Side-chain substitutions in a minibinder against a Puia protein

The target was an N-acetyltransferase domain-containing protein from Puia.

Target sequence: MKGPFSVRPICKETDRTIVRELFRQEFYGPLQLLYPDEGLWEIYDSMETDDAYGAYLVFYNDRLLLLLEVHPPVQMDLAADYMSKPGTIGIYCFYANRQDPMNLPAIRTCIDALLGYRSIKRIVTRVNFVGPQDPRVALLEQAGFRRLAKSPDKSAIYYCTQDTFSLLGKNQNKHLLQNTF

Starting binder sequence: SLLEKWQAQIKELNDDYEKAMAKAEREMREKGHSEKEIAIVLRAITVDYLQYYQFLTEQFLKAMQ

Predicted structure:
């Protein structure tokens, strides 16, 4: 593994403090209701599958950038037919610092590595409460995602394939995370 | 005012959050999703809510400067 990004599976026994700090840094004040309790840690452990499912910590050198969840796509009425296609996976990112300039290249590198798996044909992610000039949407589009569907309740499904990812040009870190997932 | 705009945005977001949580849980149970799958979705909705709340508040504070 060469280059500035590293990714490793989360470890329930040793990563509780760093994950607690990640959630504290991302969420301001007393709204730290999403701090992982034992229920969430059991969910992370139960993501074992053949398709790179799991929870991962992503670093730039020694700096934690984000927690990446890779999971089966969770079907809802929005875009359910697309999400049920074979080779579809879902992701979600929790950022240590949403303003970190290395977030975008890290996410692009993770996406490239995931799309390198033969069993993975498309990656989907859901964004709730999409608003005007939404920075979450801007980041996804820069990472190679396109909007698949948007509902009247302001949620949206975004997708990324090798085709949409390749249109953004070459990823110089393409091989850094191969087989890491 | 800027404060009234922010308050209206937050009110709308809170209403949207309550509706999204209830809708997701109901629809996923109707489709037979597991409790684990439902928890993943409900957690993601809550994270999105907190992130967008923070974004709106940051925009408000920036406008006050």
């Amino acid at each position: 593994m060469k280059g500035p990004f590293s990714v490793r599976p989360i470890c329930k026994e040793t990563d509780r403090t760093i994950v607690r700090e990640l959630f504290r840094q991302e969420f301001y004040g007393p709204l730290q209701l999403l701090y992982p309790d034992e229920g969430l840690w059991e969910i992370y452990d139960s993501m074992e599958t053949d398709d790179a499912y799991g929870a991962y910590l992503v670093f730039y050198n020694d700096r934690l950038l984000l927690l990446l969840e890779v999971h089966p796509p969770v079907q809802m009425d929005l875009a359910a037919d697309y999400m049920s296609k074979p080779g579809t996976i879902g992701i979600y990112c929790f950022y240590a610092n949403r303003q970190d300039p290395m977030n975008l290249p890290a996410i692009r590198t993770c996406i490239d590595a995931l799309l390198g798996y033969r069993s993975i044909k498309r990656i989907v992610t859901r964004v709730n409460f999409v608003g005007p000039q939404d920075p979450r949407v801007a980041l996804l589009e820069q990472a190679g995602f396109r909007r698949l569907a948007k509902s009247p309740d302001k949620s949206a499904i975004y997708y990324c394939t090798q085709d949409t990812f390749s249109l953004l040009g070459k990823n110089q870190n393409k091989h850094l995370l191969q087989n890491t997932f | 005012s800027l404060l009234e705009k922010w308050q209206a945005q937050i009110k709308e977001l809170n209403d949207d959050y309550e509706k999204a949580m209830a809708k997701a849980e109901r629809e996923m149970r109707e489709k037979g999703h597991s409790e684990k799958e439902i928890a993943i979705v409900l957690r993601a909705i809550t994270v999105d809510y907190l992130q967008y709340y923070q974004f709106l508040t940051e925009q408000f504070l920036k406008a006050m400067q």

All structures and changes in binding described here were predicted by computation, and none was measured.

The first variant combined E27K in the binder's first helix with D48Y in its second, and ranked lower than its parent, the starting design. Binder E27 had sat near the like-charged target D77, but the lysine found no steady partner. Binder D48 had formed hydrogen bonds with target Y92 and N128 and a salt bridge with target R136. Tyrosine exchanged these for a hydrogen bond to target D153, and the binder shifted, losing first-helix contacts with target F129 and K154. The lost polar network was a plausible cause, although neither substitution was tested alone.

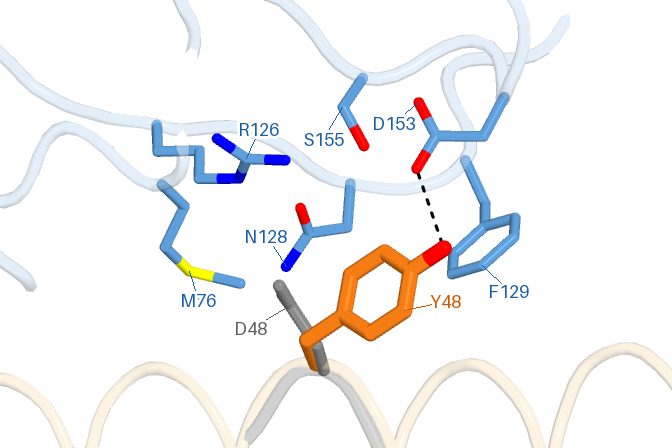
D48Y is shown with the old side chain in gray, the new one in orange, and target residues including N128, F129 and D153 in blue. The close-ups each come from a single predicted structure, whose polar contacts are dashed; the description keeps to bonds found in a majority of the models.

Pairing K36R with D48Y also came out behind in the prediction. Binder K36, early in the second helix, had rested against target I43 and S46, whereas arginine kept only S46. The tyrosine again bonded to target D153 in a displaced pose. Since the same pattern had appeared with different companions, D48Y was the likelier source of the trouble.

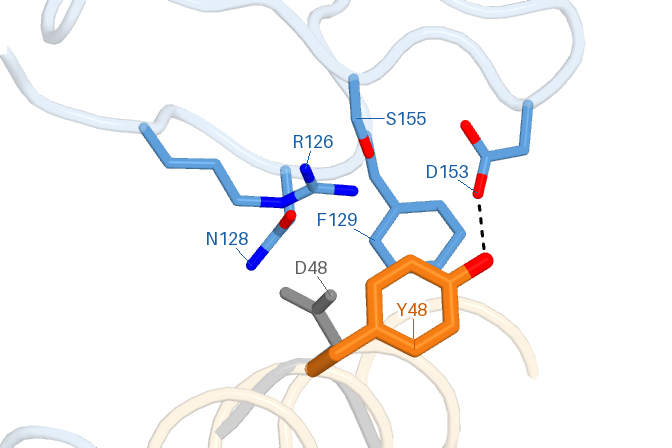
D48Y is shown near target R126, N128, F129 and D153, with the old binder laid onto the new pose.

Y52D, in the second helix, left predicted binding about the same, and the parent was retained. The tyrosine had lain against target G131, D134 and R136, while the aspartate formed a salt bridge with target R126. As the binder moved, its K36 gained a salt bridge to target D51, and its L13, D16 and Y17 left target F129. New charge pairs may have offset the lost packing.

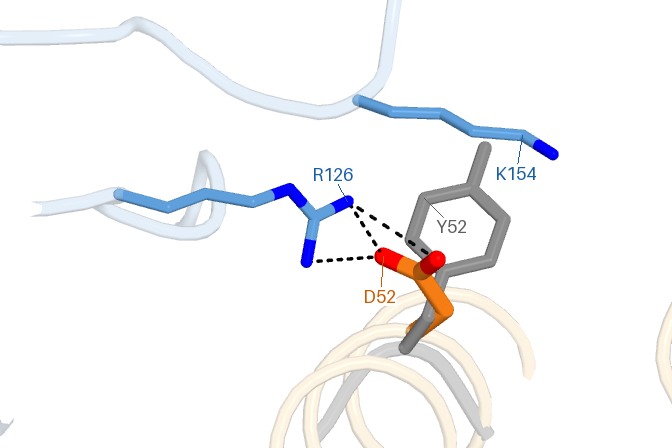
Y52D is shown with target R126 and K154, with the old binder laid onto the new pose.

With I45L, the ranking was essentially unchanged, and the substitution was not kept. Both side chains touched target F129 from the second helix. Leucine also reached target N128, while binder T46 lost contact with target L34. These isomers have similar bulk and hydrophobicity, and the site appeared to accept either branching pattern.

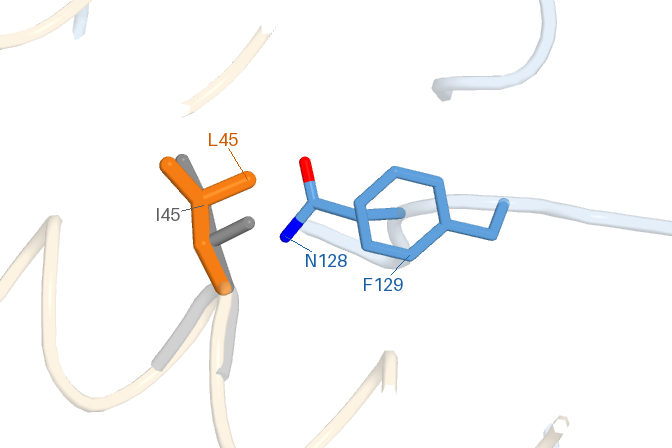
I45L is shown beside target N128 and F129.

E12H and D16E together were predicted to impair binding severely. In the parent, these acidic positions, a turn apart on the first helix, each formed a salt bridge with target K154, and D16 also leaned against target F129. The variant could not be placed reliably, so its contacts were unknown. Histidine is mostly neutral and glutamate is longer than aspartate, so either could have disturbed the charge pairing.

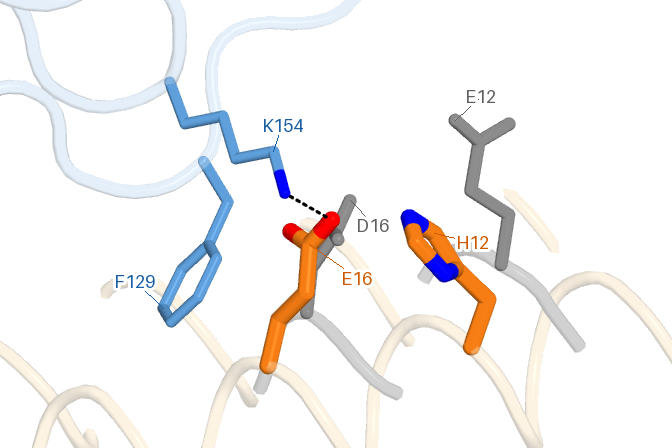
E12H and D16E are shown with target F129 and K154.

Computed binding went down sharply for D48E with L50F. Binder D48 had bonded to target Y92, N128 and R136, and binder L50 had made hydrophobic contact with target F27. Both substitutions preserved chemical character while adding size, yet no dependable pose emerged. Crowding was a possible explanation, but this pair could not show which position was responsible.

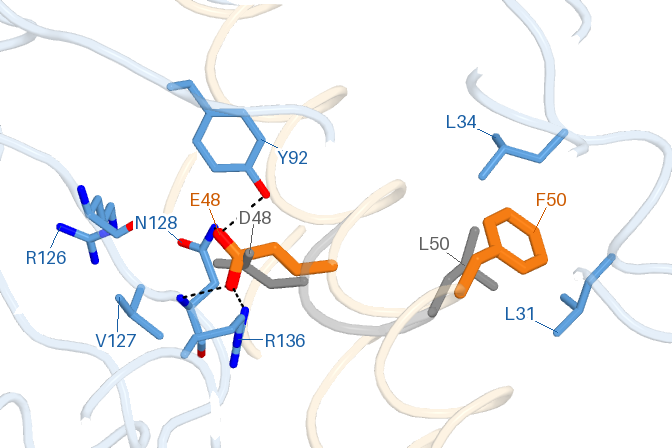
D48E and L50F are shown among target L31, L34, Y92, N128 and R136.

On its own, E12M ranked far lower than the parent. The salt bridge to target K154 disappeared, and the uncharged methionine made no lasting contact in its place. Elsewhere, binder M28, A44 and Y52 lost touch with target V74, Y92 and D134, respectively. The glutamate's charge pair therefore seemed to help seat the binder well beyond its own patch.

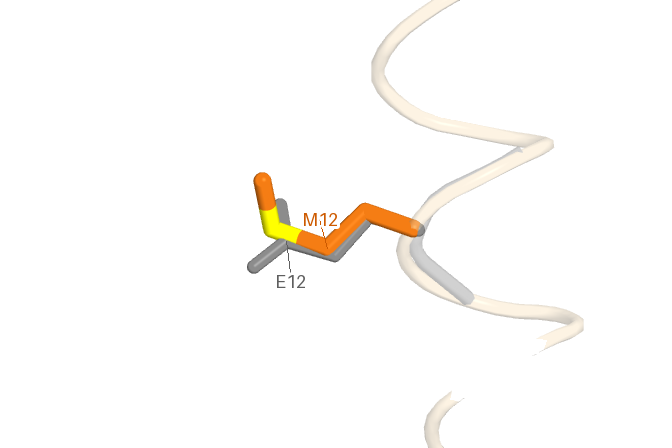
E12M is shown with the old binder laid onto the new pose and no target residue near enough to draw.

The single substitution D48E was expected to reduce affinity greatly. The aspartate's bonds to target Y92, N128 and R136 gave way to a complex too uncertain to interpret. This showed that D48E could do serious damage without L50F. Glutamate carries the same charge one methylene farther out, which suggested that the carboxylate had to sit at a particular distance from the helix.

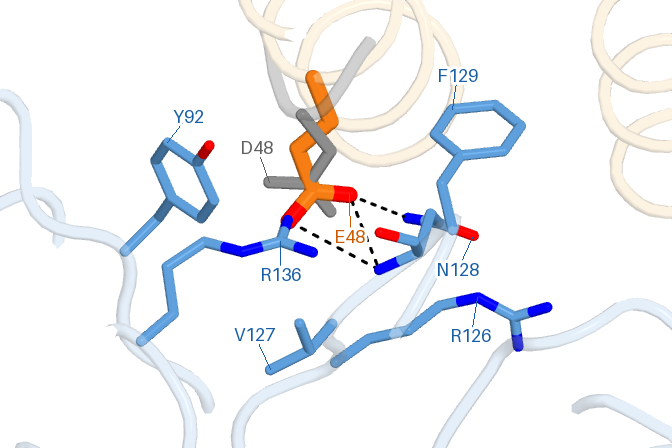
D48E is shown with target Y92, N128, F129 and R136.

A variant carrying A44E and D48H came out far behind in the prediction. Binder A44 had nestled against target Y92, one helical turn from D48, which bonded to the same tyrosine. No trustworthy placement was found for the new side chains. Glutamate may have been too large for the alanine's space, or histidine unable to stand in for the carboxylate, and the effects could not be separated.

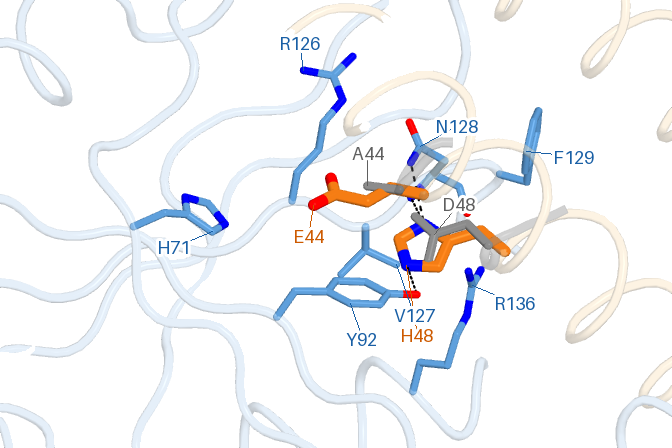
A44E and D48H are shown near target H71, Y92, N128 and R136.

Q51E was predicted to improve binding, and this variant became the parent. The glutamine, on the second helix, had touched target F27, whereas the glutamate lay against target R98 and R136. Binder V47 also gained contact with target Y28, and binder R43 lost it with target F94. Adding a negative charge between arginines, with almost no change in size, probably suited this positive part of the target.

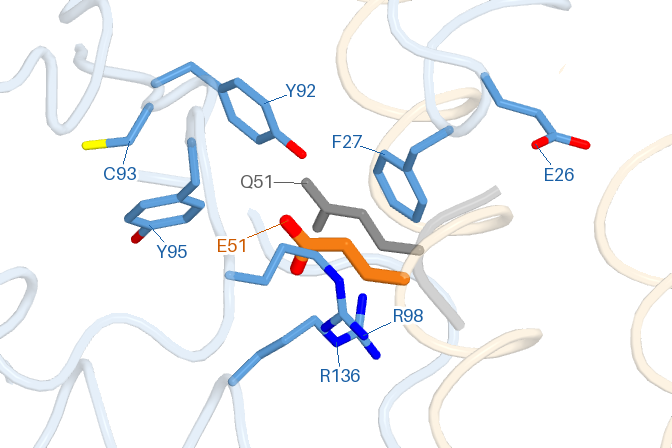
Q51E is shown with target residues including F27, R98 and R136.

Against the new parent, R43A with F55L ranked lower. Binder R43 had stretched along target L31 and Y35 and formed a salt bridge with target E69, but alanine retained only the Y35 contact. At binder position 55, leucine still met target P135, as phenylalanine had, although nearby binder Y52 withdrew from target D134 and R136. The missing salt bridge was a likely cost, but the smaller side chain at 55 could also have contributed.

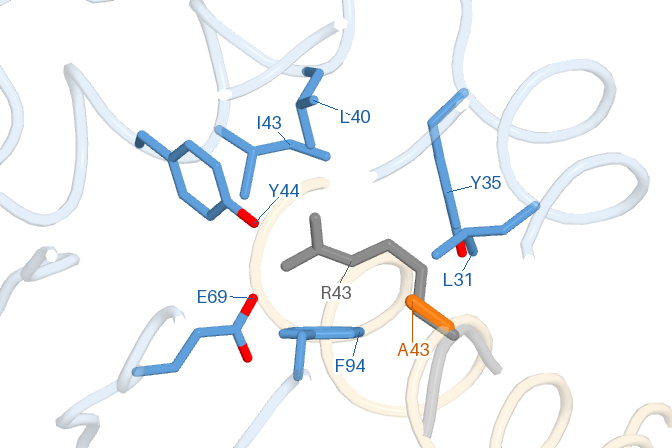
R43A is shown among target L31, Y35, E69 and F94.

Computed binding went up with I40R, which was carried forward alongside Q51E. The isoleucine, on the second helix, had contacted target I43, M47 and H71. Arginine lay against target E69 and H71 and formed a hydrogen bond with the histidine. Its long chain and positive tip seemed a better match for this partly polar, acidic spot, even though binder R43 and L50 lost contact with target Y35 and P30, respectively.

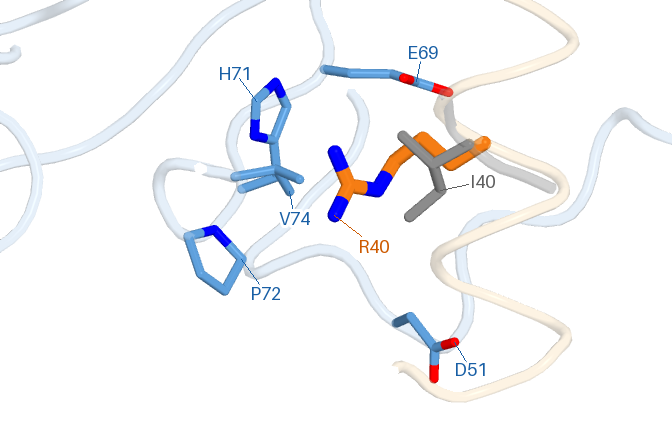
I40R is shown near target D51, E69 and H71, with the old binder laid onto the new pose.

R43Y was expected to reduce affinity relative to this parent. The arginine had paired with target E69 and touched target F94. Tyrosine settled among target F23, L31, Y35 and F94 but gave up the salt bridge, and binder K23 also lost its pairing with target D77. Broader hydrophobic contact apparently did not repay the loss of charge, a reading consistent with the earlier variant containing R43A.

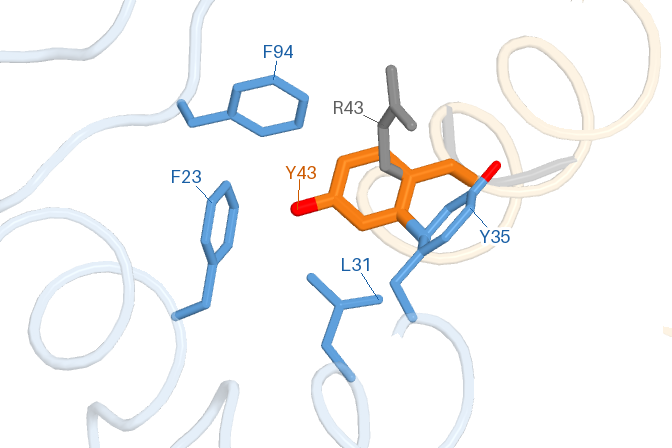
R43Y is shown with target F23, L31, Y35 and F94, with the old binder laid onto the new pose.

The D48N variant ranked far lower than the parent. Asparagine kept hydrogen bonds to target Y92 and the backbone of target N128, but lost the bond to the N128 side chain and the salt bridge to target R136, and the binder changed position. Asparagine has nearly the shape of aspartate without the charge, while glutamate had offered the charge with a longer reach. Together, the results implied that this site needed both properties.

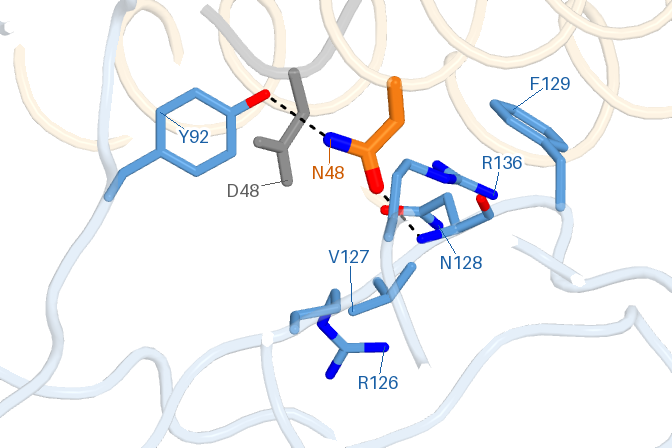
D48N is shown beside target Y92, N128, F129 and R136.

K36A combined with Y52M came out ahead in the prediction, and both passed into the parent. By this stage binder K36 had no stable partner, whereas alanine tucked against target I43. At binder position 52, methionine kept the tyrosine's contact with target R136 and traded target G131 and D134 for F129. Binder R40, R43 and T46 gained contacts with target I43, Y35 and L31, respectively. The smaller side chains may have let the second helix settle more closely, but neither could be credited alone.

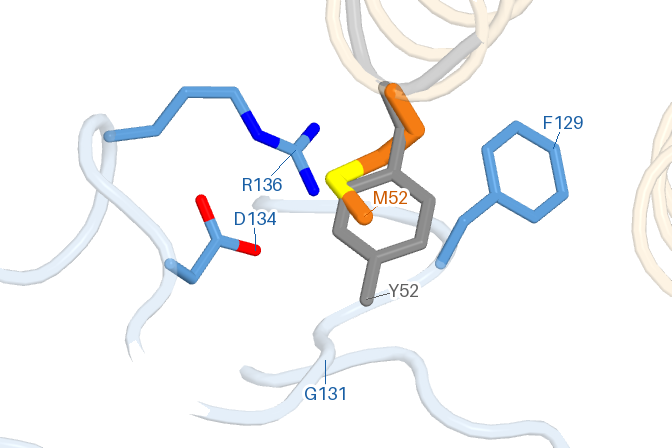
Y52M is shown with target F129, G131, D134 and R136, with the old binder laid onto the new pose.

Introducing D48R and E51S was predicted to impair binding greatly. In the parent, binder D48 formed a salt bridge with target R136, and binder E51 now formed one with target R98. The variant had no reliable pose from which to read contacts. Removing both acids and bringing a bulky positive residue toward the target's arginines probably replaced attraction with repulsion.

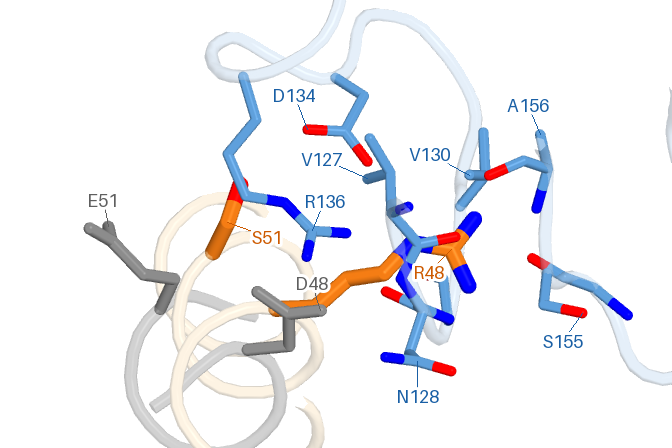
D48R and E51S are shown near target N128, F129 and R136, with the variant laid onto the earlier design's pose.

With K23R and L50G, computed binding went down steeply. Binder K23, on the first helix, had formed a salt bridge with target D77, while arginine only grazed target D153. Binder L50 had covered target F27 and P30, while glycine scarcely reached F27. The binder shifted, separating its Y17 and A20 from target F129 and its R40 from target E69. Glycine removes hydrophobic surface and tends to destabilize helices, though the lost charge pair may also have mattered.

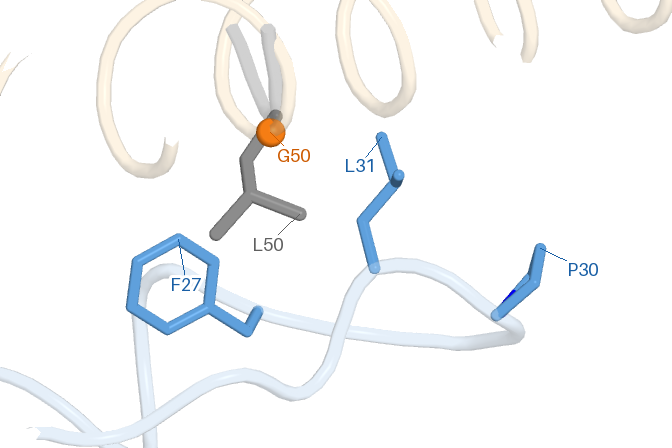
L50G is shown with target F27, P30 and L31.

The best design overall carried K36A, I40R, Q51E and Y52M. It ranked far higher than the starting design, and its interface was predicted with confidence.

Final binder sequence: SLLEKWQAQIKELNDDYEKAMAKAEREMREKGHSEAEIARVLRAITVDYLEMYQFLTEQFLKAMQ

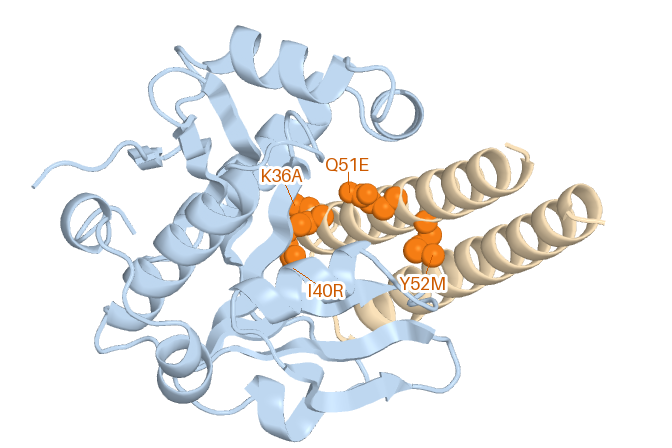
The whole final complex is shown with the target in pale blue, the binder in pale orange, and side chains that differ from the start as orange spheres.

The predictions favored a binder whose second helix matched the target's charges closely. Binder position 48 called for aspartate, facing target Y92, N128 and R136, and every variant that replaced it fell behind. Glutamate at binder 51 suited target R98 and R136, while arginines at binder 40 and 43 suited the region around target E69 and H71. On the first helix, the predictions favored keeping E12 paired with target K154, with D16 alongside it, although D16 was never changed alone.

Around these polar contacts, the preferred design surrounded target F129 with binder L13, Y17, A20, I45, Y49 and M52, and leucine had served about equally at 45. Binder V47 met target Y28, L31, Y92 and F94, and binder L50 covered target F27 and P30. Alanine at binder 36 and methionine at 52 were favored as a pair. The clearest things to avoid in the binder were lengthening or neutralizing D48, replacing E12 with an uncharged side chain, and trading the charge of R43 for aromatic bulk. Glutamate at 44 and glycine at 50 were also suspect, though the predictions disfavored them only in combination with other substitutions.